# Nanobody design against a Flavobacterium T9SS type A sorting domain-containing protein

Target sequence: MLFPNPASDDLNIEIESDIKQMVIYNEQGQQVFLGTQKKENISCLNNGVYTIKIEDEQGEIRTTKFLKK

Starting nanobody: QVQLVESGGGLVQAGGSLRLSCAASGRTSRIAAMGWFRRAPGKEREFVATISWSSGRTFYTDSVKGRFTISRDHAKNTVSLQMNSLRPEDTAVYYCAAAEIFFGSKEPEQYQYWGQGTRVTVSA

Folding the sequences together gives this model.
Amino acid sequence: MLFPNPASDDLNIEIESDIKQMVIYNEQGQQVFLGTQKKENISCLNNGVYTIKIEDEQGEIRTTKFLKK
Amino acid sequence: QVQLVESGGGLVQAGGSLRLSCAASGRTSRIAAMGWFRRAPGKEREFVATISWSSGRTFYTDSVKGRFTISRDHAKNTVSLQMNSLRPEDTAVYYCAAAEIFFGSKEPEQYQYWGQGTRVTVSA
């Protein structure tokens, strides 16, 4: 098991900075989740490919895709 | 941009050891995790090991647990993979990878930066 096999519904973000905001977008580019914590329950999302955008408290923006199972 | 440069690959007999290194340069403050993937001939890239930059927590694929050790050096922006008790099935090109966001995926798509790869050959 690679990472603590999160329940498919939990997102645990490893980042040094505090998070100001995180947003998740579906493949159509629609915002489907908004959070402010390093650990968030994403059970509301169907399985599929998503894009997450994170703004930290220093204003740095990071974006990646992930697969929700 | 972050650039990754691997070193340390080579030819080794089964049971032997190698140490891989990967040095990061550029906007290294954006790194959340660094790790290693490998690709054997005719196969897809597979996850080997990753270390979280913030927590130091390490993650390994099952086949390398107890044999490989990943470590980081904050001062040099370097990650290393100590590979012991090598087997022929460890033969692959090893790629260093870095992620700007890390939350537990073994998927290559989570990693934004990739090195050119270093070849490891383990002979019987």

All structures and effects described here are computational predictions, and none has been confirmed by experiment.

## Polar contacts of CDR2 and CDR3

Round 1 makes S52D, E100R and E107L in the nanobody (numbered sequentially along the chain). Ser52 hydrogen-bonds to target Glu14, Glu100 rests against target Arg62, and Glu107 grazes target Lys69. Predicted binding is far weaker, and the starting design remains the baseline. The variant has no reliable pose, but repulsion is a plausible cause: Asp52 would face an acidic side chain and Arg100 a basic one.

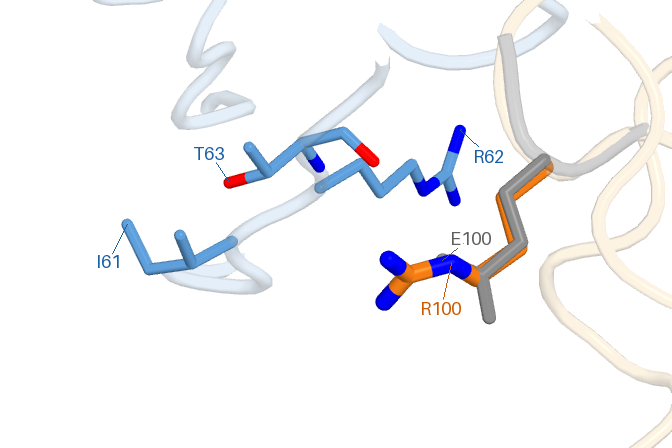
E100R overlaid on the earlier pose, with the old side chain gray, the new one orange, and target Ile61, Arg62 and Thr63 blue. Only one of the repeated predictions is pictured each time, with dashes for its possible hydrogen bonds; the text counts only contacts that most of the models share.

Round 2 pairs K106Y with Q110E in CDR3. Lys106 brushes target Phe3, while Gln110 hydrogen-bonds to the backbone of target Lys65. The pair is predicted to weaken binding and is dropped. No dependable pose emerges, so the contacts cannot show which mutation is responsible.

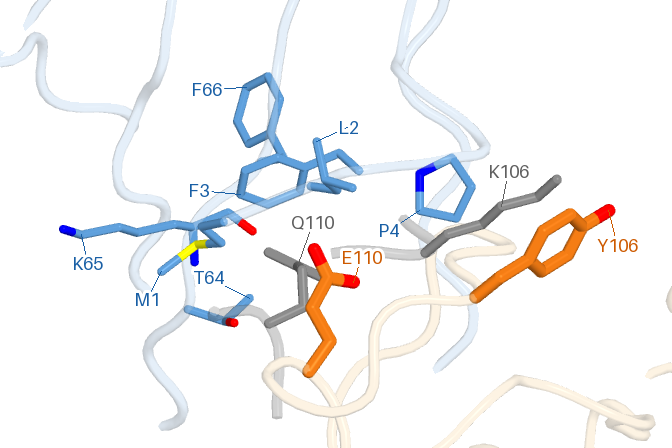
Q110E and K106Y, with target Phe3, Pro4, Thr64 and Lys65.

Round 3 tries E107Q alone, removing the charge from the glutamate that skims target Lys69. Predicted binding is essentially unchanged, and the baseline stays. Gln107 makes only glancing contact with target Pro6 and Leu67, suggesting that neither polar side chain contributes much here.

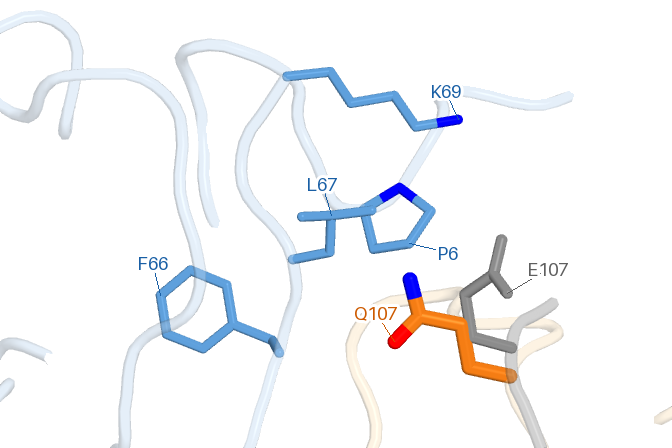
E107Q, with target Pro6, Phe66, Leu67 and Lys69.

## CDR3 and the hydrophobic strand surface

Round 4 introduces G104L at a CDR3 glycine that has no consistent target contact. It is predicted to destabilize the complex severely and is not kept. The nanobody can no longer be placed with confidence. Glycine may permit a backbone turn that leucine disfavors, or there may be no room for a side chain.

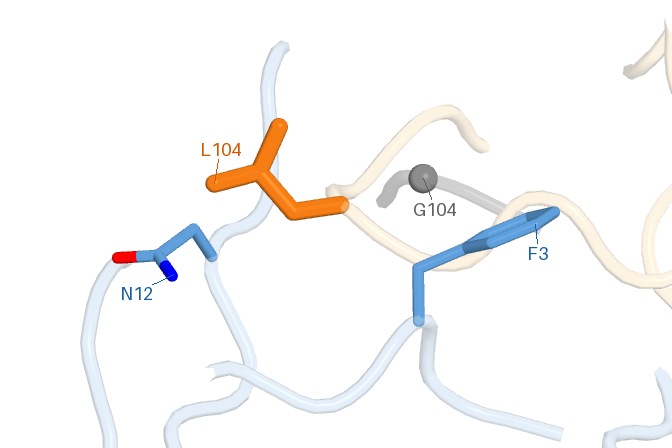
G104L, with target Phe3 and Asn12.

Round 5 combines R30S, S52R and F103V. Arg30 in CDR1 forms a salt bridge with target Glu60 and a hydrogen bond to the backbone of target Ile61. Ser52 bonds to target Glu14, and Phe103 lies against target Leu11, Ile13 and Phe66. The set is predicted to impair binding greatly and is discarded. With no trustworthy pose, the lost salt bridge, crowding at position 52 and a smaller hydrophobic side chain at 103 are all possible causes.

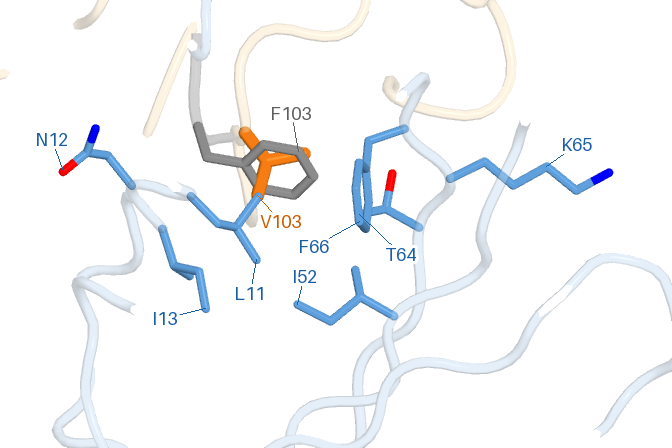
F103V, with target Leu11, Ile13, Ile52 and Phe66.

Round 6 makes R30M and F103W, replacing the arginine that pairs with target Glu60 near target Arg62, and the ring that covers target Leu11, Ile13 and Phe66. Predicted binding stays about level, so the baseline holds. Met30 leans on target Glu60 and Arg62, Trp103 meets target Ile52, Thr64 and Phe66, and binder Glu100 gains a backbone hydrogen bond to target Arg62. Gains and losses may cancel, since methionine removes both a salt bridge and a like-charge pairing.

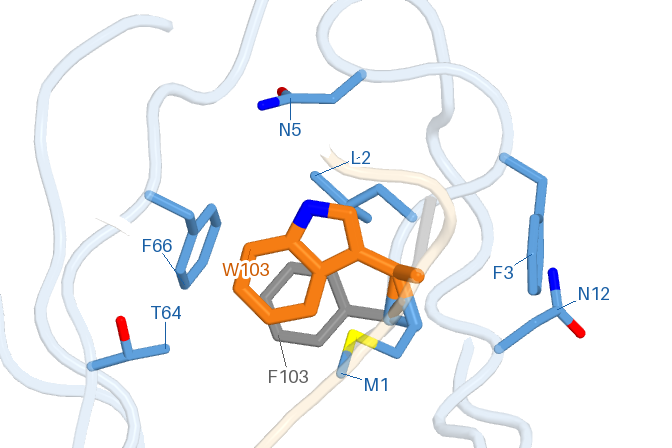
F103W, with target Phe3, Asn12, Thr64 and Phe66.

Round 7 brings together F103I, K106Y and E107L. Phe103 sits on target Leu11, Ile13 and Phe66, whereas Lys106 and Glu107 only just reach target Phe3 and Lys69, respectively. The combination is predicted to strengthen binding and becomes the baseline.

The pose shifts. Ile103 keeps the ring's partners and adds target Ile52, Leu107 settles against target Phe66 and Leu67, and Tyr106 skims target Pro4, Asn5 and Pro6. Binder Ile101 picks up target Ile15 and Gln110 gains a backbone hydrogen bond to target Thr64, while binder Arg30, Ser54 and Glu100 give up contacts. Broader hydrophobic packing probably outweighs those losses, although no single mutation can take the credit. K106Y and E107L both appeared in discarded sets, so a set's result need not apply to each member.

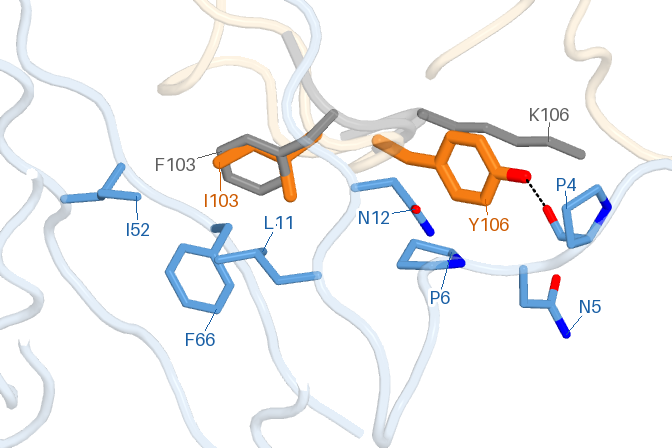
F103I and K106Y, with target Pro4, Pro6, Leu11, Ile52 and Phe66.

Round 8 applies R30E, G104V and Q110N. Arg30 pairs with target Glu60, Gly104 grazes target Pro6, and Gln110 hydrogen-bonds with target Thr64 and Lys65. Predicted binding is much weaker, and the mutations are set aside. The pose is uncertain, but Glu30 could repel target Glu60, and valine at 104 may distort the loop, as suspected for leucine.

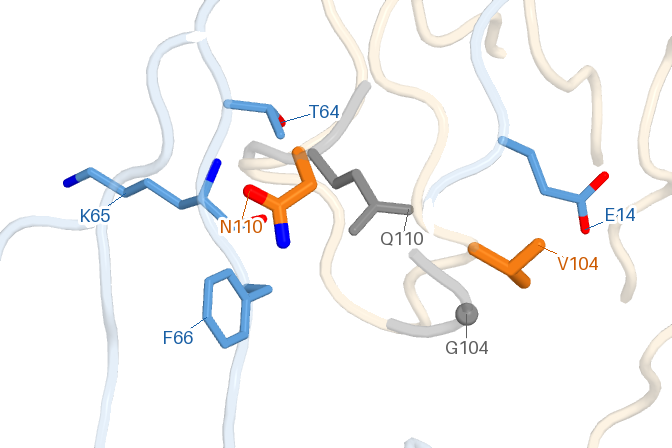
Q110N and G104V overlaid on the earlier pose, with target Glu14, Thr64, Lys65 and Phe66.

Round 9 tests I101Q, at an isoleucine nestled among target Ile15, Ile54, Arg62, Thr63 and Thr64. This mutation is predicted to weaken binding sharply, so Ile101 stays. No convincing pose remains. The site probably needs a nonpolar side chain, because burying an amide is costly without hydrogen-bond partners.

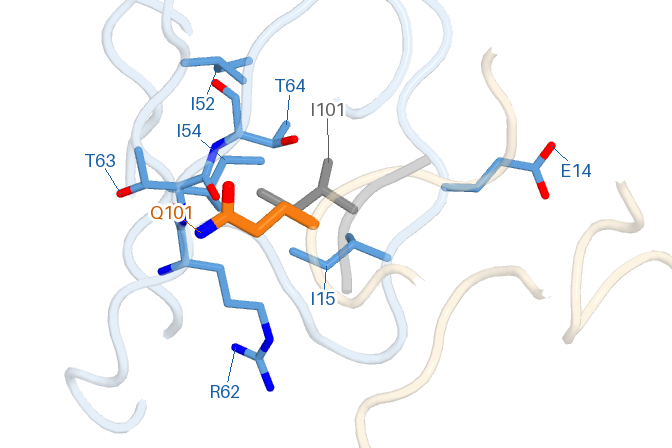
I101Q overlaid on the earlier pose, with target Ile15, Ile54, Arg62 and Thr64.

## Around target Glu14 and Lys65

Round 10 makes S52Y at the CDR2 serine that hydrogen-bonds to target Glu14. It is predicted to destabilize the complex greatly and is dropped. The variant has no well-defined placement. Tyrosine retains a hydroxyl but holds it at the end of a large ring, which likely does not fit the space serine occupies.

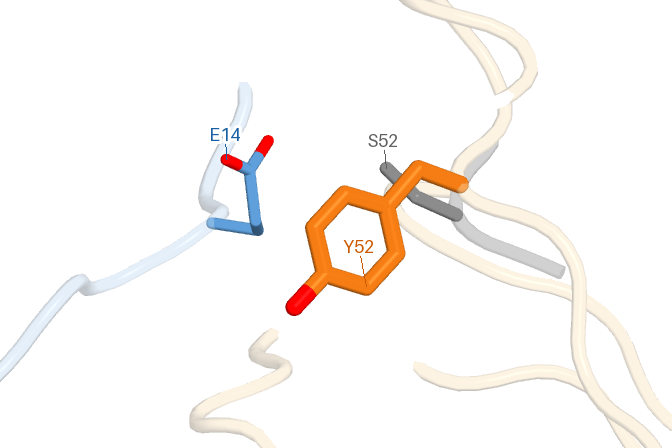
S52Y, with target Glu14.

Round 11 introduces Q110E and Q112E. Gln110 hydrogen-bonds with target Thr64 and Lys65, and Gln112 lightly contacts target Thr63 and Thr64. The pair is predicted to improve binding, and both mutations enter the baseline.

The glutamates themselves make little contact: Glu110 brushes target Thr64 and Lys65, and Glu112 target Thr63. Elsewhere, binder Ala32 and Ser54 engage target Glu14, Ser105 meets target Leu67, and Ile101 loses target Thr63. Negative charge near target Lys65 may help, but the contacts do not clearly explain the gain. Q110E was also part of round 2, so its effect may depend on its surroundings.

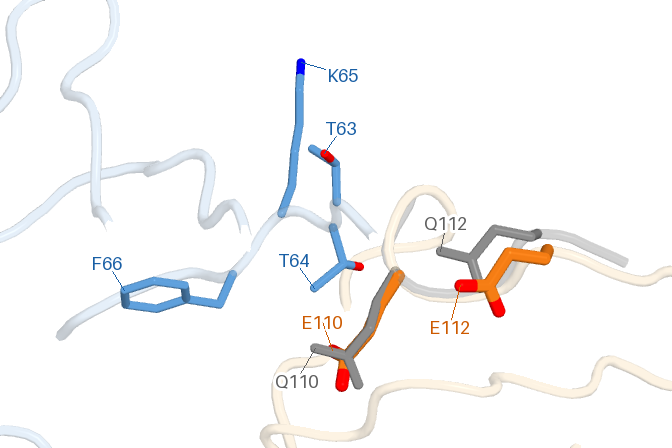
Q110E and Q112E, with target Thr63, Thr64, Lys65 and Phe66.

## CDR3 along target Phe66 and Leu67

Round 12 combines S29R, I103L and E110D. Ser29 in CDR1 grazes target Glu16, Ile103 fits against target Leu11, Ile13, Ile52 and Phe66, and Glu110 skims target Thr64 and Lys65. Predicted binding is far weaker, leaving the baseline as it is. There is no reliable pose to interpret. Leucine's different branching may suit the patch poorly, but either of the other mutations could be responsible.

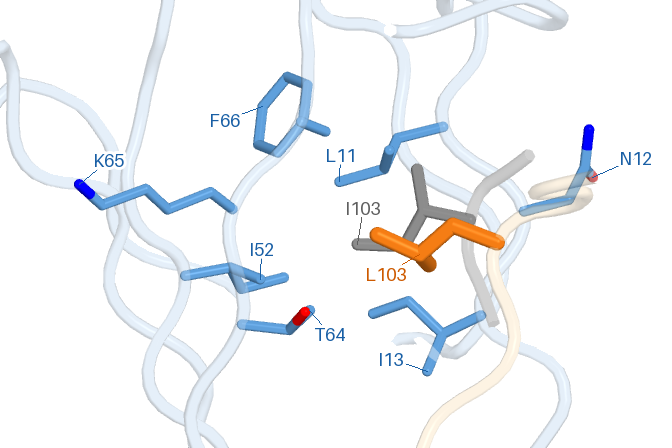
I103L, with target Leu11, Ile13, Ile52 and Phe66.

Round 13 tries S105G, at a serine lying against target Phe66 and Leu67. The mutation is predicted to stabilize the complex and is carried forward. Gly105 has no persistent target contact, while binder Glu110 now rests on target Lys65. Removing the side chain may let the loop seat its other residues more comfortably.

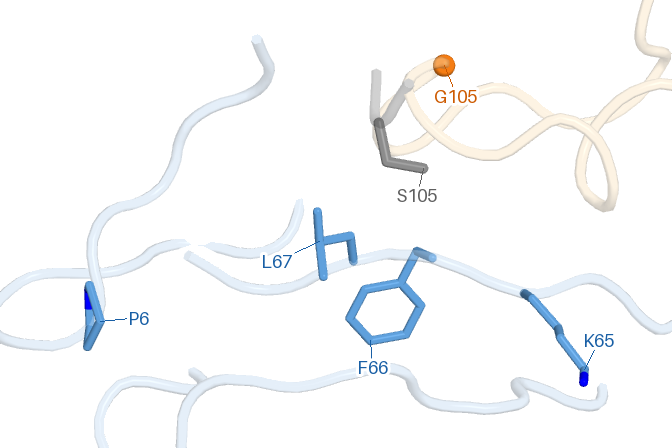
S105G, with target Pro6, Lys65, Phe66 and Leu67.

Round 14 makes R30F, I103F and L107I. Arg30 forms its salt bridge with target Glu60 and touches target Glu16 and Arg62. Ile103 covers the target patch around Ile52, and Leu107 contacts target Val49, Lys65, Phe66 and Leu67. Together they are predicted to impair binding severely and are not kept. No clear pose results. Phenylalanine at 103 allowed a defined interface in the starting design, so the cause may be a poorer fit in the shifted pose, the lost salt bridge or the altered branching at 107.

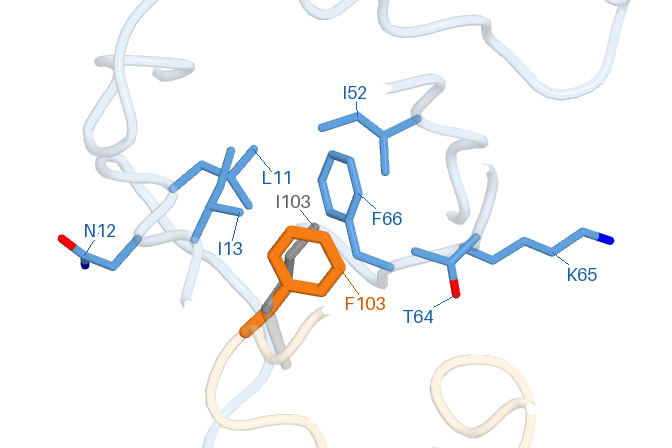
I103F, with target Leu11, Ile13, Ile52 and Phe66.

## CDR2 and the target's Glu14 loop

Round 15 tests F59V, at a CDR2 phenylalanine with no lasting target contact. Predicted binding is stronger, and Val59 joins the baseline. Valine makes no regular contact either, so the contacts leave this result unexplained. An indirect effect on neighboring loops is possible.

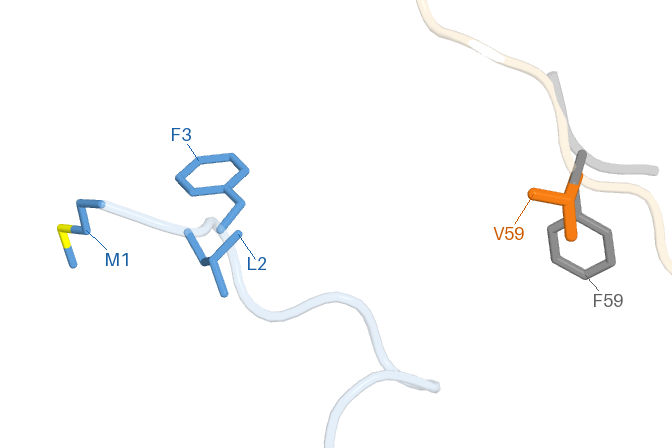
F59V, with target Met1, Leu2 and Phe3.

Round 16 introduces S55R at another serine that hydrogen-bonds to target Glu14. Predicted binding is about the same, and Ser55 is retained. Arg55 lies against target Glu14 without the hydrogen bond, and binder Ser54 also loses its bond to that residue. Packing and favorable charge may just offset these losses.

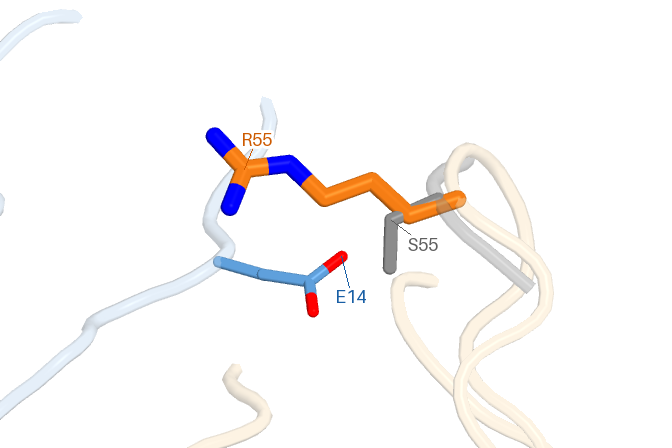
S55R, with target Glu14.

Round 17 pairs I101R with F102N. Ile101 sits among target Ile15, Ile54, Arg62 and Thr64, while Phe102 rests on target Glu14 and shares a backbone-to-backbone hydrogen bond with it. The pair is predicted to weaken binding greatly and is discarded. The pose is unresolved. Arginine would bring charge into a largely nonpolar site beside target Arg62, an explanation consistent with I101Q, though losing the Phe102 ring may also matter.

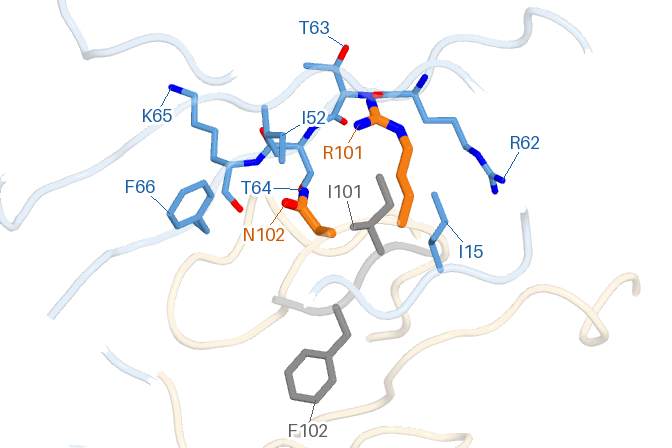
I101R and F102N overlaid on the earlier pose, with target Ile15, Ile52, Arg62 and Thr64.

Round 18 applies S52K and E109H. Ser52 hydrogen-bonds to target Glu14, and Glu109 in CDR3 faintly contacts target Thr64 and Lys65. Predicted binding is much weaker, and the baseline stands. The variant lacks a dependable pose even though lysine complements the charge of target Glu14. E109H may contribute, but every variant that replaces Ser52 fares badly, suggesting a need for a small, neutral hydrogen-bond donor.

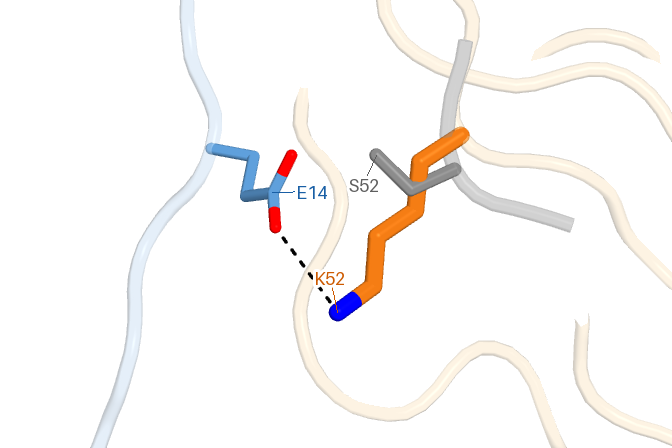
S52K, with target Glu14.

## The whole interface

The best design is the baseline from round 15, carrying F59V, F103I, S105G, K106Y, E107L, Q110E and Q112E. Its predicted binding is far stronger than that of the starting nanobody, and its interface is modelled with confidence.

Final nanobody: QVQLVESGGGLVQAGGSLRLSCAASGRTSRIAAMGWFRRAPGKEREFVATISWSSGRTVYTDSVKGRFTISRDHAKNTVSLQMNSLRPEDTAVYYCAAAEIFIGGYLPEEYEYWGQGTRVTVSA

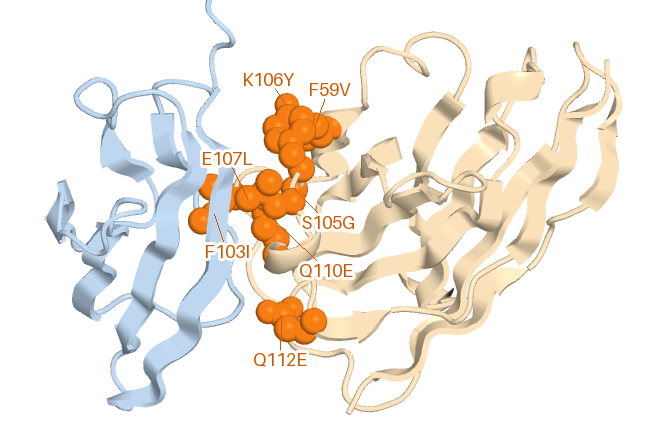
The final complex, with the target pale blue, the binder pale orange and side chains that differ from the start as orange spheres.

The predictions favor a hydrophobic CDR3 laid across the target's strands. Ile101 fits against target Ile15 and Ile54, Ile103 against target Leu11, Ile13, Ile52 and Phe66, and Leu107 against target Val49, Phe66 and Leu67. Tyr106 extends this surface to target Leu67 and Lys69. Glycine is favored at binder positions 104 and 105, probably for loop shape, and valine at 59 for reasons that remain unclear.

Polar contacts border this core. Target Glu14 takes hydrogen bonds from binder Ser52, Ser54 and Ser55 and pairs its backbone with that of binder Phe102. Binder Arg30 and Glu100 form salt bridges with target Glu60 and Arg62, respectively, and Glu110 lies against target Lys65.

The predictions argue most directly against bulk at binder positions 52 and 104 and a polar side chain at 101. Charge reversals at 30 and 100 and further changes to Ile103 also look risky, though that evidence comes only from combined mutations.